Target, a DUF2283 domain-containing protein from a Dehalococcoidia bacterium: MKLEYDRKADAIYIYLSDAPYSYGRDLDKERRIDYAEDDTPIGVELLCVSEGLITDGLPNRAEIEQALSDRGIKIFA

Starting antibody Fv, with heavy (H:) and light (L:) chains each numbered sequentially: VH: EVQLQQSGGELAKPGASVKMSCKSSGYPYRSYHAHWAKQAAGAGLEWIGYIVFYYGKKAYNAAFKGKATLAADKSSSTAYMAAAALTSEDSAVYYCARQFLSRIEYWGQGTTLTVSS VL: DVLMTQAPLTLPVSLGDQASISCRSSQALLDEDGNEFLEWYLQKPGQSPALLIYKASNRDSGVPDRFSGSGSGTDFTLKISRVEAEDLGVYYCFQSYGDTETFGGGTKLEIK

This is the structural model for those sequences.
């Protein structure tokens, strides 16, 4: 799992798989999950990072939370 | 695949204003920057500025502050650059480009601006 | 503002030669996470710029492995191990460290 943080955009993208992009699904205006054609999650886009993140409903949630925490990024319970 | 489609070429008189557009299609990422660059004939690339689509945050090269104004319309995935008080020194090709994270990976085809002397 | 200086300005080569282009920044481009905010672009004649290298050393997708980027801090190098005709054009380095961003002046790679 690879995480890139664009501090200028206040956004994080998390790479879950190398499979080609097919479609995305918005959980809300700040959270999107990208999928491959076979519905495998391939990435997660998180916005408004400095205000704190909600991880409910994210694929690989425990791994994502650990990666965010390792970088000192605020997560709401 | 991501495509950036820029508006057509412009002819302008000195002192006029122009507004160019750059429409993004393909990937629906919302966290990207739209960049603008100028390239006068026979010259190198000159960075104008960026706008972060989702937040509207902008940054400008000091040389273009007051000359260029950046805007974005999230609903149409379109970035805009306006330039005012045009002179012949503003004649150039203007590129838009899309940055996602650390990479400006996609560039538009360029919009040629010609300001008559 | 960060000044970006490229050398040489023009690089004449024969096809098959190795080419080396340097880029120097007026300040370090390294952040505390070890990322070098330095990119390389190629603009072929009559075309828009295209990304080659990001974060100083990472090739963009589809870029041939004959292109390699190296360096850190203020000194960066782009190397082409065997120049092909499709590699001709103007190479730009670009810094994206802080809020203001800067292209280098360009290096024209041309046939000798």
């Amino acid at each position: 799992m690879k995480l890139e943080y664009d501090r200028k955009a206040d956004a994080i993208y998390i790479y879950l798989s190398d499979a080609p992009y097919s479609y995305g699904r918005d959980l809300d205006k700040e959270r999107r999950i990208d999928y491959a054609e076979d519905d495998t999650p391939i990435g997660v886009e998180l916005l408004c990072v400095s205000e704190g993140l909600i991880t409910d409903g994210l694929p690989n949630r425990a791994e994502i939370e650990q990666a965010l925490s390792d970088r000192g990024i605020k997560i709401f319970a | 695949e991501v495509q950036l489609q820029q508006s057509g070429g412009e002819l302008a008189k000195p002192g006029a204003s122009v507004k160019m557009s750059c429409k993004s299609s393909g990937y629906p990422y919302r966290s990207y920057h739209a960049h603008w660059a100028k390239q006068a004939a026979g010259a190198g690339l000159e960075w104008i500025g960026y706008i972060v689509f989702y937040y509207g945050k902008k940054a400008y090269n000091a040389a273009f502050k007051g000359k260029a104004t950046l805007a974005a319309d999230k609903s149409s995935s379109t970035a805009y650059m306006a330039a005012a008080a045009l002179t012949s020194e503003d004649s150039a090709v203007y590129y838009c480009a899309r940055q996602f994270l650390s990479r400006i990976e996609y560039w538009g085809q360029g919009t040629t601006l010609t300001v008559s002397s | 503002d960060v000044l970006m200086t490229q050398a040489p300005l023009t690089l004449p080569v024969s096809l098959g030669d190795q080419a080396s282009i340097s880029c120097r920044s007026s300040q370090a481009l390294l952040d505390e996470d070890g990322n070098e905010f330095l990119e390389w672009y190629l603009q072929k004649p009559g075309q828009s710029p295209a990304l080659l290298i990001y974060k100083a050393s990472n090739r963009d997708s589809g870029v041939p492995d004959r292109f390699s980027g190296s360096g850190s801090g203020t000194d960066f190098t782009l190397k082409i191990s065997r120049v092909e005709a499709e590699d001709l054009g103007v190479y730009y380095c670009f810094q994206s460290y802080g809020d203001t961003e800067t292209f280098g002046g360009g290096t024209k790679l041309e046939i000798k």

Every structure and every effect on binding described here was predicted by computation, not measured.

## Trial 1: CDR-H3

The substitution H:F100→M was computed to be unfavorable. The phenylalanine had rested against target Y13, and with methionine the complex could not be modelled reliably. A flexible chain may be a poor stand-in for a flat ring against this tyrosine. The starting design was kept.

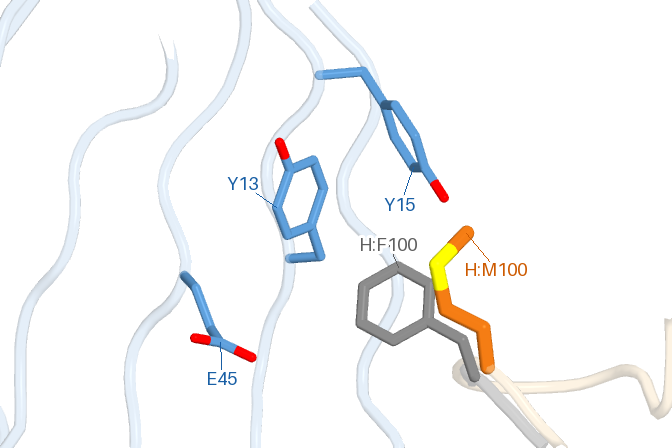
H:F100→M near target Y13, Y15 and E45, with the old side chain in gray, the new one in orange and target residues in blue. Each close-up shows one of several predicted models, with close polar atoms joined by dashes; the description keeps to bonds found in a majority of the models.

## Trial 2: CDR-H3

H:L101→E/H:R103→I gave an unfavorable computed result. The leucine had lain against target E4, Y13 and Y15, while the arginine formed a salt bridge with E4 and a hydrogen bond with Y15. The variant had no dependable docked structure. Removing a positive charge and adding a negative one near E4 plausibly caused repulsion, though the two effects could not be separated.

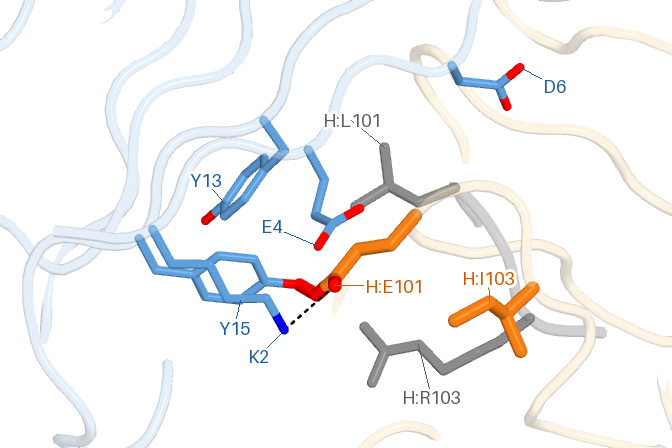
H:L101→E/H:R103→I with target E4, Y13 and Y15.

## Trial 3: CDR-H1 and CDR-H3

Together, H:Y27→F/H:R103→W were computed to be unfavorable. H:Y27 had leaned on target Y21, and phenylalanine preserved the ring, whereas tryptophan could not reproduce the charge pairing of H:R103 with target E4. That made the arginine the likelier loss, but the variant's placement was too uncertain to show it.

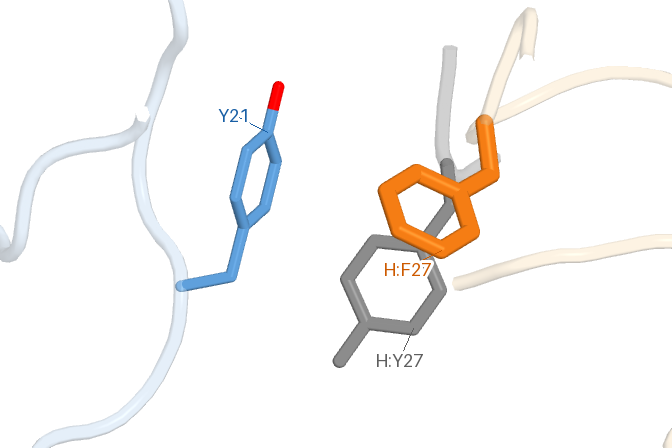
H:Y27→F beside target Y21, with the variant laid onto the earlier design's pose.

## Trial 4: CDR-H1

H:H33→Y was computed to be favorable and became part of the best design so far. The histidine had hydrogen-bonded to target D6 and touched K8. Tyrosine retained the bond and settled against D6 and A9 instead, so its larger ring probably filled the site better while still offering the aspartate a donor. The gain came even though H:Y27 lost contact with target Y21, and H:L101 with Y15.

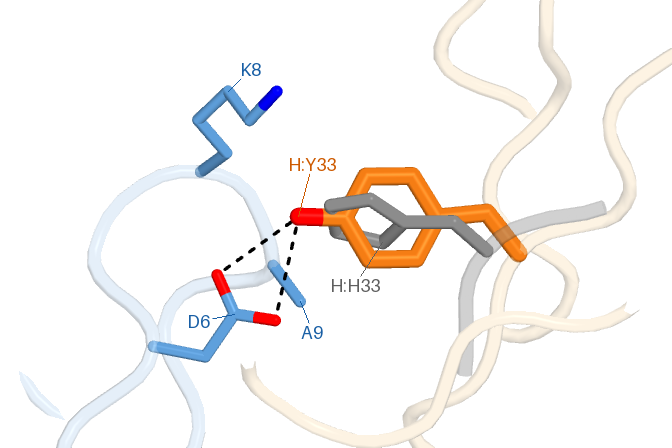
H:H33→Y with target D6, K8 and A9.

## Trial 5: CDR-H2

The computed effect of H:Y50→I/H:Y54→A was strongly unfavorable. H:Y50 had only grazed target K8, while H:Y54 lay against L47. With both rings gone, no trustworthy binding mode emerged. Alanine would leave the leucine largely uncovered, although the removal of H:Y50 could also have disturbed the antibody's own loop packing.

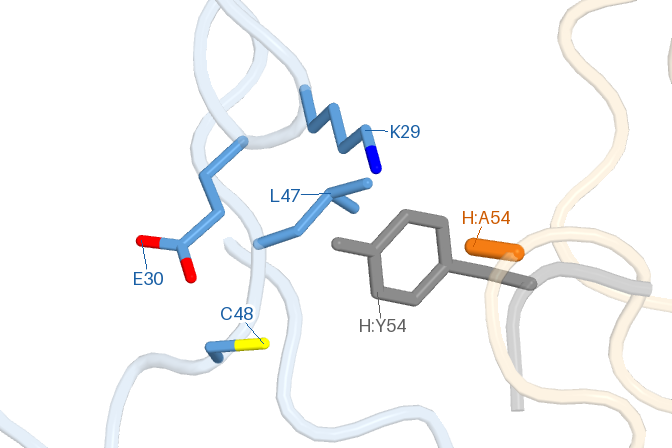
H:Y54→A near target L47 and C48.

## Trial 6: CDR-H2 and CDR-H3

H:Y55→N/H:S102→H was computed to be strongly favorable, and both substitutions were carried forward. H:Y55 had covered target A9, D10 and C48 and hydrogen-bonded to their backbone. Asparagine merely brushed A9, but neighboring H:Y54 took over, contacting A9 and bonding to the backbone of A9 and D10.

In CDR-H3, the serine had scarcely reached target E4, whereas histidine bonded to the Y5 backbone and lay against D6. The gain may have come from this added reach, from the room made for H:Y54, or from both.

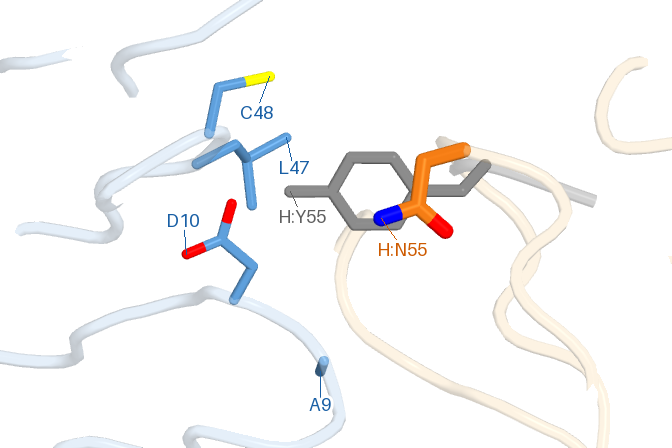
H:Y55→N with target A9, D10 and C48.

## Trial 7: CDR-H1 and CDR-L1

Against the new best design, H:S31→L/L:D33→M was computed to be unfavorable. The serine had hydrogen-bonded to target E45 through both side chain and backbone, and leucine offered only packing against A11, E45 and L47. Methionine exchanged the aspartate's salt bridge with target R7 for contact with Y5. H:Y33 gained contacts with target K8 and A9, but H:Y29 left E45 and L:E32 left R7. Nonpolar surface apparently did not compensate for the lost partners of these charged residues.

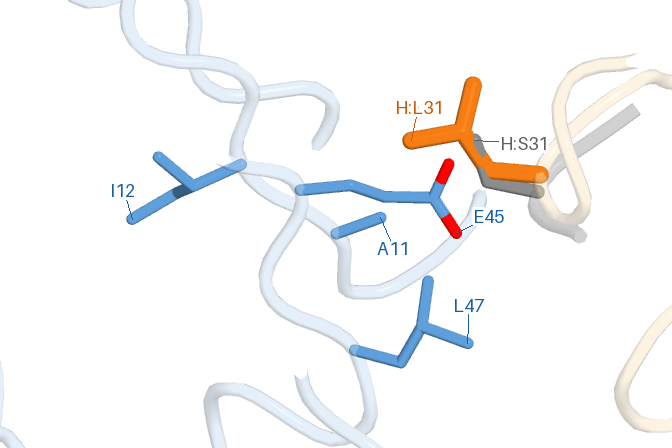
H:S31→L with target A11, E45 and L47.

## Trial 8: CDR-H2 and CDR-L3

H:K57→R/L:S96→D also came out as unfavorable in the computation. Both positions kept their hydrogen bonds to target K8, the first to its backbone and the second from the antibody's backbone. The aspartate added a salt bridge with K8, and L:D33 gained one with target R71, while H:Y29 lost contact with E45. These contacts did not readily explain the result, and extra salt bridges were no guarantee of improvement.

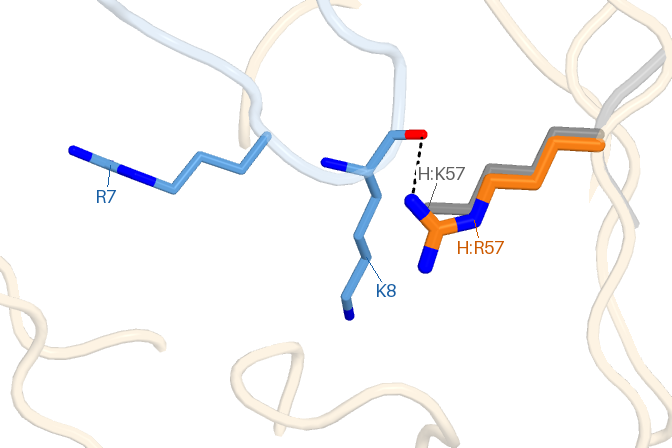
H:K57→R with target R7 and K8.

## Trial 9: CDR-H2 and CDR-L3

The pair H:Y54→F/L:G98→T was computed to be unfavorable. Phenylalanine lay against target L47 and C48 but gave up the tyrosine's contact with A9 and its hydrogen bonds to the backbone of A9, D10 and C48. Threonine preserved the glycine's backbone bond to target K8. The missing hydroxyl was the most evident cost, and new interactions of H:Y29 with target D34 and L:D33 with R71 did not rescue the design.

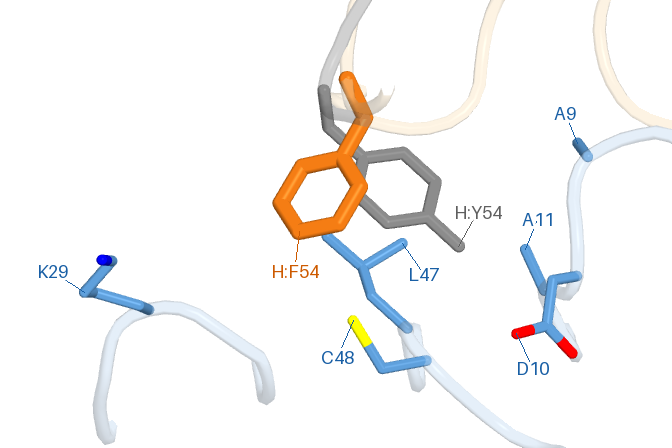
H:Y54→F with target A9, D10, L47 and C48.

## Trial 10: CDR-L1

Reversing a charge with L:D33→R had an unfavorable computed effect. The salt bridge with target R7 gave way to an arginine close to both R7 and R71. L:E32 also lost its packing against R7, and H:L101 against target Y15. As a lone substitution, this was the most direct evidence that the positive patch suits an acidic partner better than a basic one.

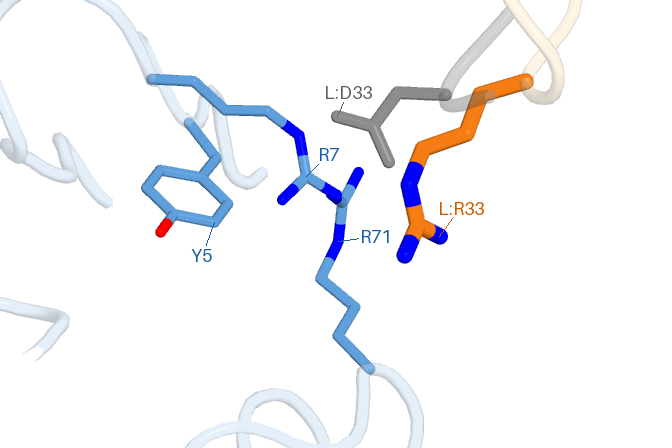
L:D33→R with target Y5, R7 and R71.

## Trial 11: CDR-H2 and CDR-L3

H:Y54→F/L:S96→T was computed to be unfavorable. Threonine maintained the backbone bond to target K8, and H:H102 gained a hydrogen bond to E4. Phenylalanine again touched target L47 and C48 without bonding to the backbone. A repeated loss with a different accompanying substitution strengthened the case for the tyrosine hydroxyl, without isolating it.

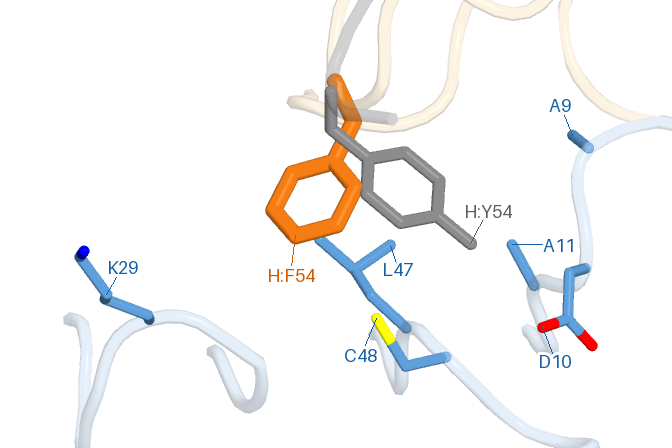
H:Y54→F with target A9, D10, L47 and C48.

## Trial 12: CDR-H1

H:R30→Y was computed to be roughly neutral and was not adopted. Arginine had formed a salt bridge with target D26 and hydrogen bonds to the backbone of D28 and K29. Tyrosine replaced these with a hydrogen bond to D26 and packing against D26 and R32, while preserving the L47 contact and its own backbone bond to E45. The site seemed to accept an uncharged side chain that could still reach D26 with a donor.

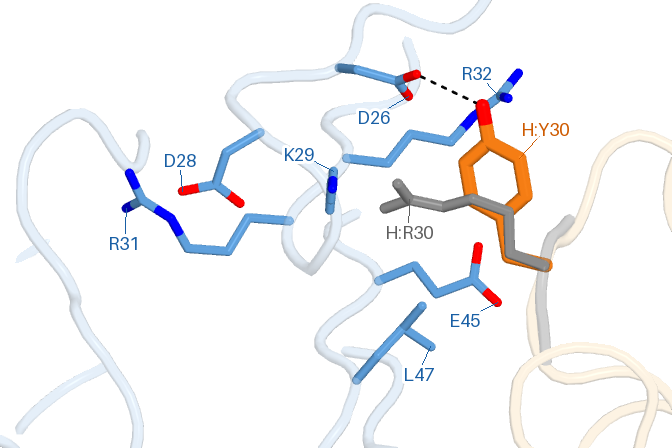
H:R30→Y with target D26, D28, K29, R32, E45 and L47.

## Trial 13: CDR-H2 and CDR-H3

For H:Y54→H/H:Q99→M, the computed outcome was unfavorable. Histidine kept the contact with target L47 and the bond to the A9 backbone, but not those to D10 and C48, perhaps because it is shorter than tyrosine. The glutamine had been marginally in touch with target D6, and methionine made no consistent contact. H:R103 regained a salt bridge with target E4, while H:H102 lost its bond to the Y5 backbone, so several changes could have contributed.

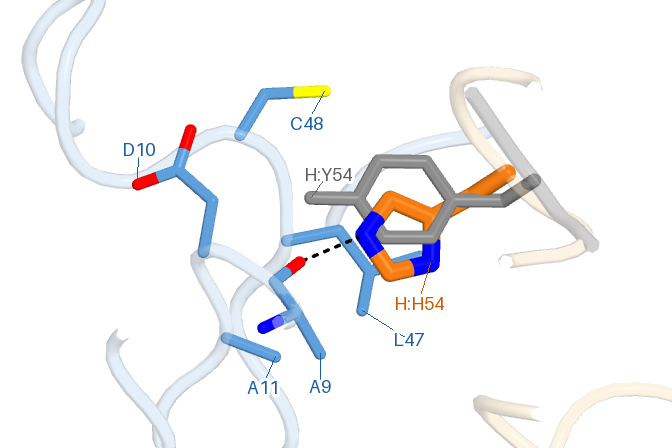
H:Y54→H with target A9, D10, L47 and C48.

## Trial 14: CDR-H1 and CDR-H2

H:S31→D/H:N55→T was computed to be strongly unfavorable. Threonine, like asparagine, only skimmed target A9. Aspartate, however, lost the serine's hydrogen bonds to target E45 and had no stable partner. The loop's contacts were rearranged: H:Y32 engaged E45, H:Y29 left Y13 and E45, and H:R30 released the D28 backbone. Repulsion between the new carboxylate and E45 was the most plausible cause.

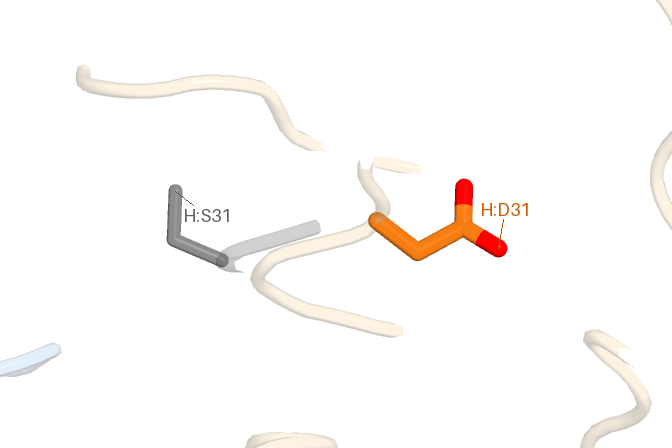
H:S31→D, with the old binder laid onto the new pose and no target residue close enough to be drawn.

## Trial 15: CDR-H1 and CDR-H2

The computed effect of H:R30→K/H:V52→I was favorable, and this variant became the best design so far. Lysine retained the salt bridge with target D26, the L47 contact and the backbone bond to E45. It traded the bonds to the D28 and K29 backbone for packing against R32. Isoleucine sat on target A9 as valine had, possibly more snugly with its extra carbon. Neither substitution was tested alone, so the credit could not be divided.

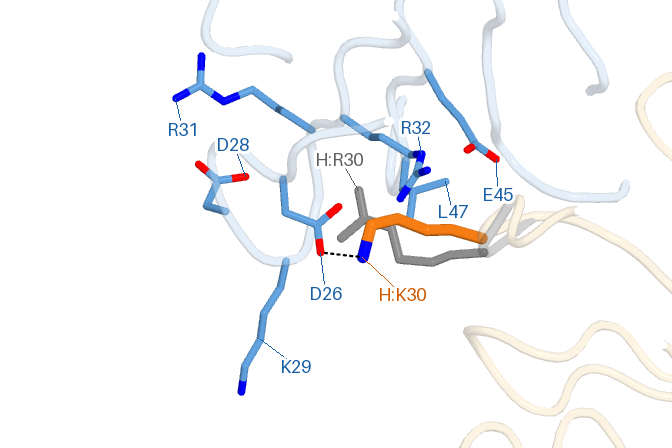
H:R30→K with target D26, D28, K29, R32, E45 and L47.

## Trial 16: CDR-H2 and CDR-L3

H:Y54→L/L:S96→G was computed to be unfavorable. Leucine still touched target L47 but lost the tyrosine's packing on A9 and its bonds to the A9 and D10 backbone. Glycine preserved the backbone bond to target K8. H:Y33 and H:I52 came into contact with K8, while H:K57 lost its bond to that residue's backbone. Hydrophobic contact alone again appeared insufficient at H:54, though glycine may also have loosened CDR-L3.

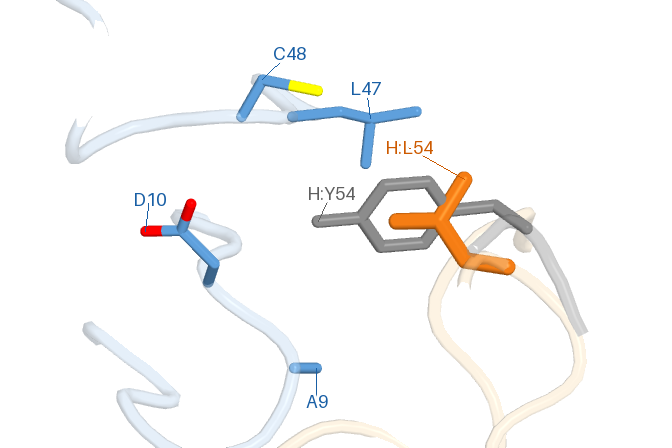
H:Y54→L with target A9, D10 and L47.

## Trial 17: CDR-H3

H:F100→W left the computed result essentially unchanged and was not kept. Tryptophan lay against target Y13 as phenylalanine had and added a hydrogen bond to E45, but H:L101 lost contact with Y15. These changes may have offset each other. Since methionine had fared worse here in the starting design, the position seemed to prefer an aromatic ring.

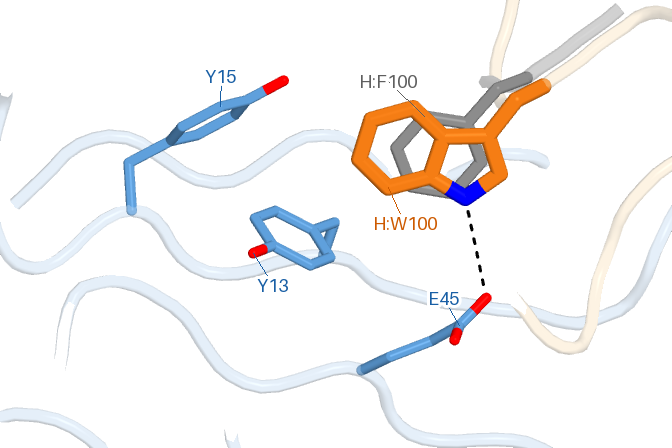
H:F100→W with target Y13, Y15 and E45.

## What the predictions favor

The best design overall came from trial 15 and carried H:R30→K/H:H33→Y/H:V52→I/H:Y55→N/H:S102→H. It was computed to be far more favorable than the start, with a confidently modelled interface.

Final sequence: VH: EVQLQQSGGELAKPGASVKMSCKSSGYPYKSYYAHWAKQAAGAGLEWIGYIIFYNGKKAYNAAFKGKATLAADKSSSTAYMAAAALTSEDSAVYYCARQFLHRIEYWGQGTTLTVSS VL: DVLMTQAPLTLPVSLGDQASISCRSSQALLDEDGNEFLEWYLQKPGQSPALLIYKASNRDSGVPDRFSGSGSGTDFTLKISRVEAEDLGVYYCFQSYGDTETFGGGTKLEIK

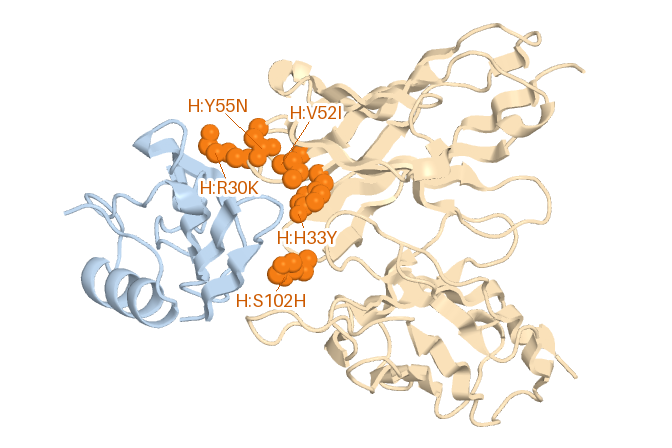
The whole final complex, with the target in pale blue, the binder in pale orange and side chains that differ from the start as orange spheres.

Around target D6, A9 and D10, the predictions favored rings that both pack and donate hydrogen bonds. H:Y33 served D6, and H:Y54 reached the A9 and D10 backbone while covering L47. Every variant that replaced H:Y54 fared worse, although each carried a second substitution. The best design also had isoleucine at H:52 against A9, a smaller residue at H:55 and histidine at H:102 against D6.

Target E45 was best served by the small, neutral donor H:S31. D26 accepted a long donor at H:30, whether lysine, arginine or tyrosine. Target Y13 suited an aromatic residue at H:100, with H:Y29 and the nonpolar H:L101 also against it.

The light chain supplied complementary charges: L:E32 and L:D33 for target R7, L:E101 for K8 and L:K55 for E4. K8 was also held by the backbone of L:S96 and L:G98, where no variant brought a gain. Variants that removed H:R103 fared worse early on, but it made no steady contact in the final model.

The predictions argued against a positive charge facing target R7 and R71, acidic residues beside E45 or E4, and trading the hydrogen bonds of H:S31 or H:Y54 for nonpolar contact alone.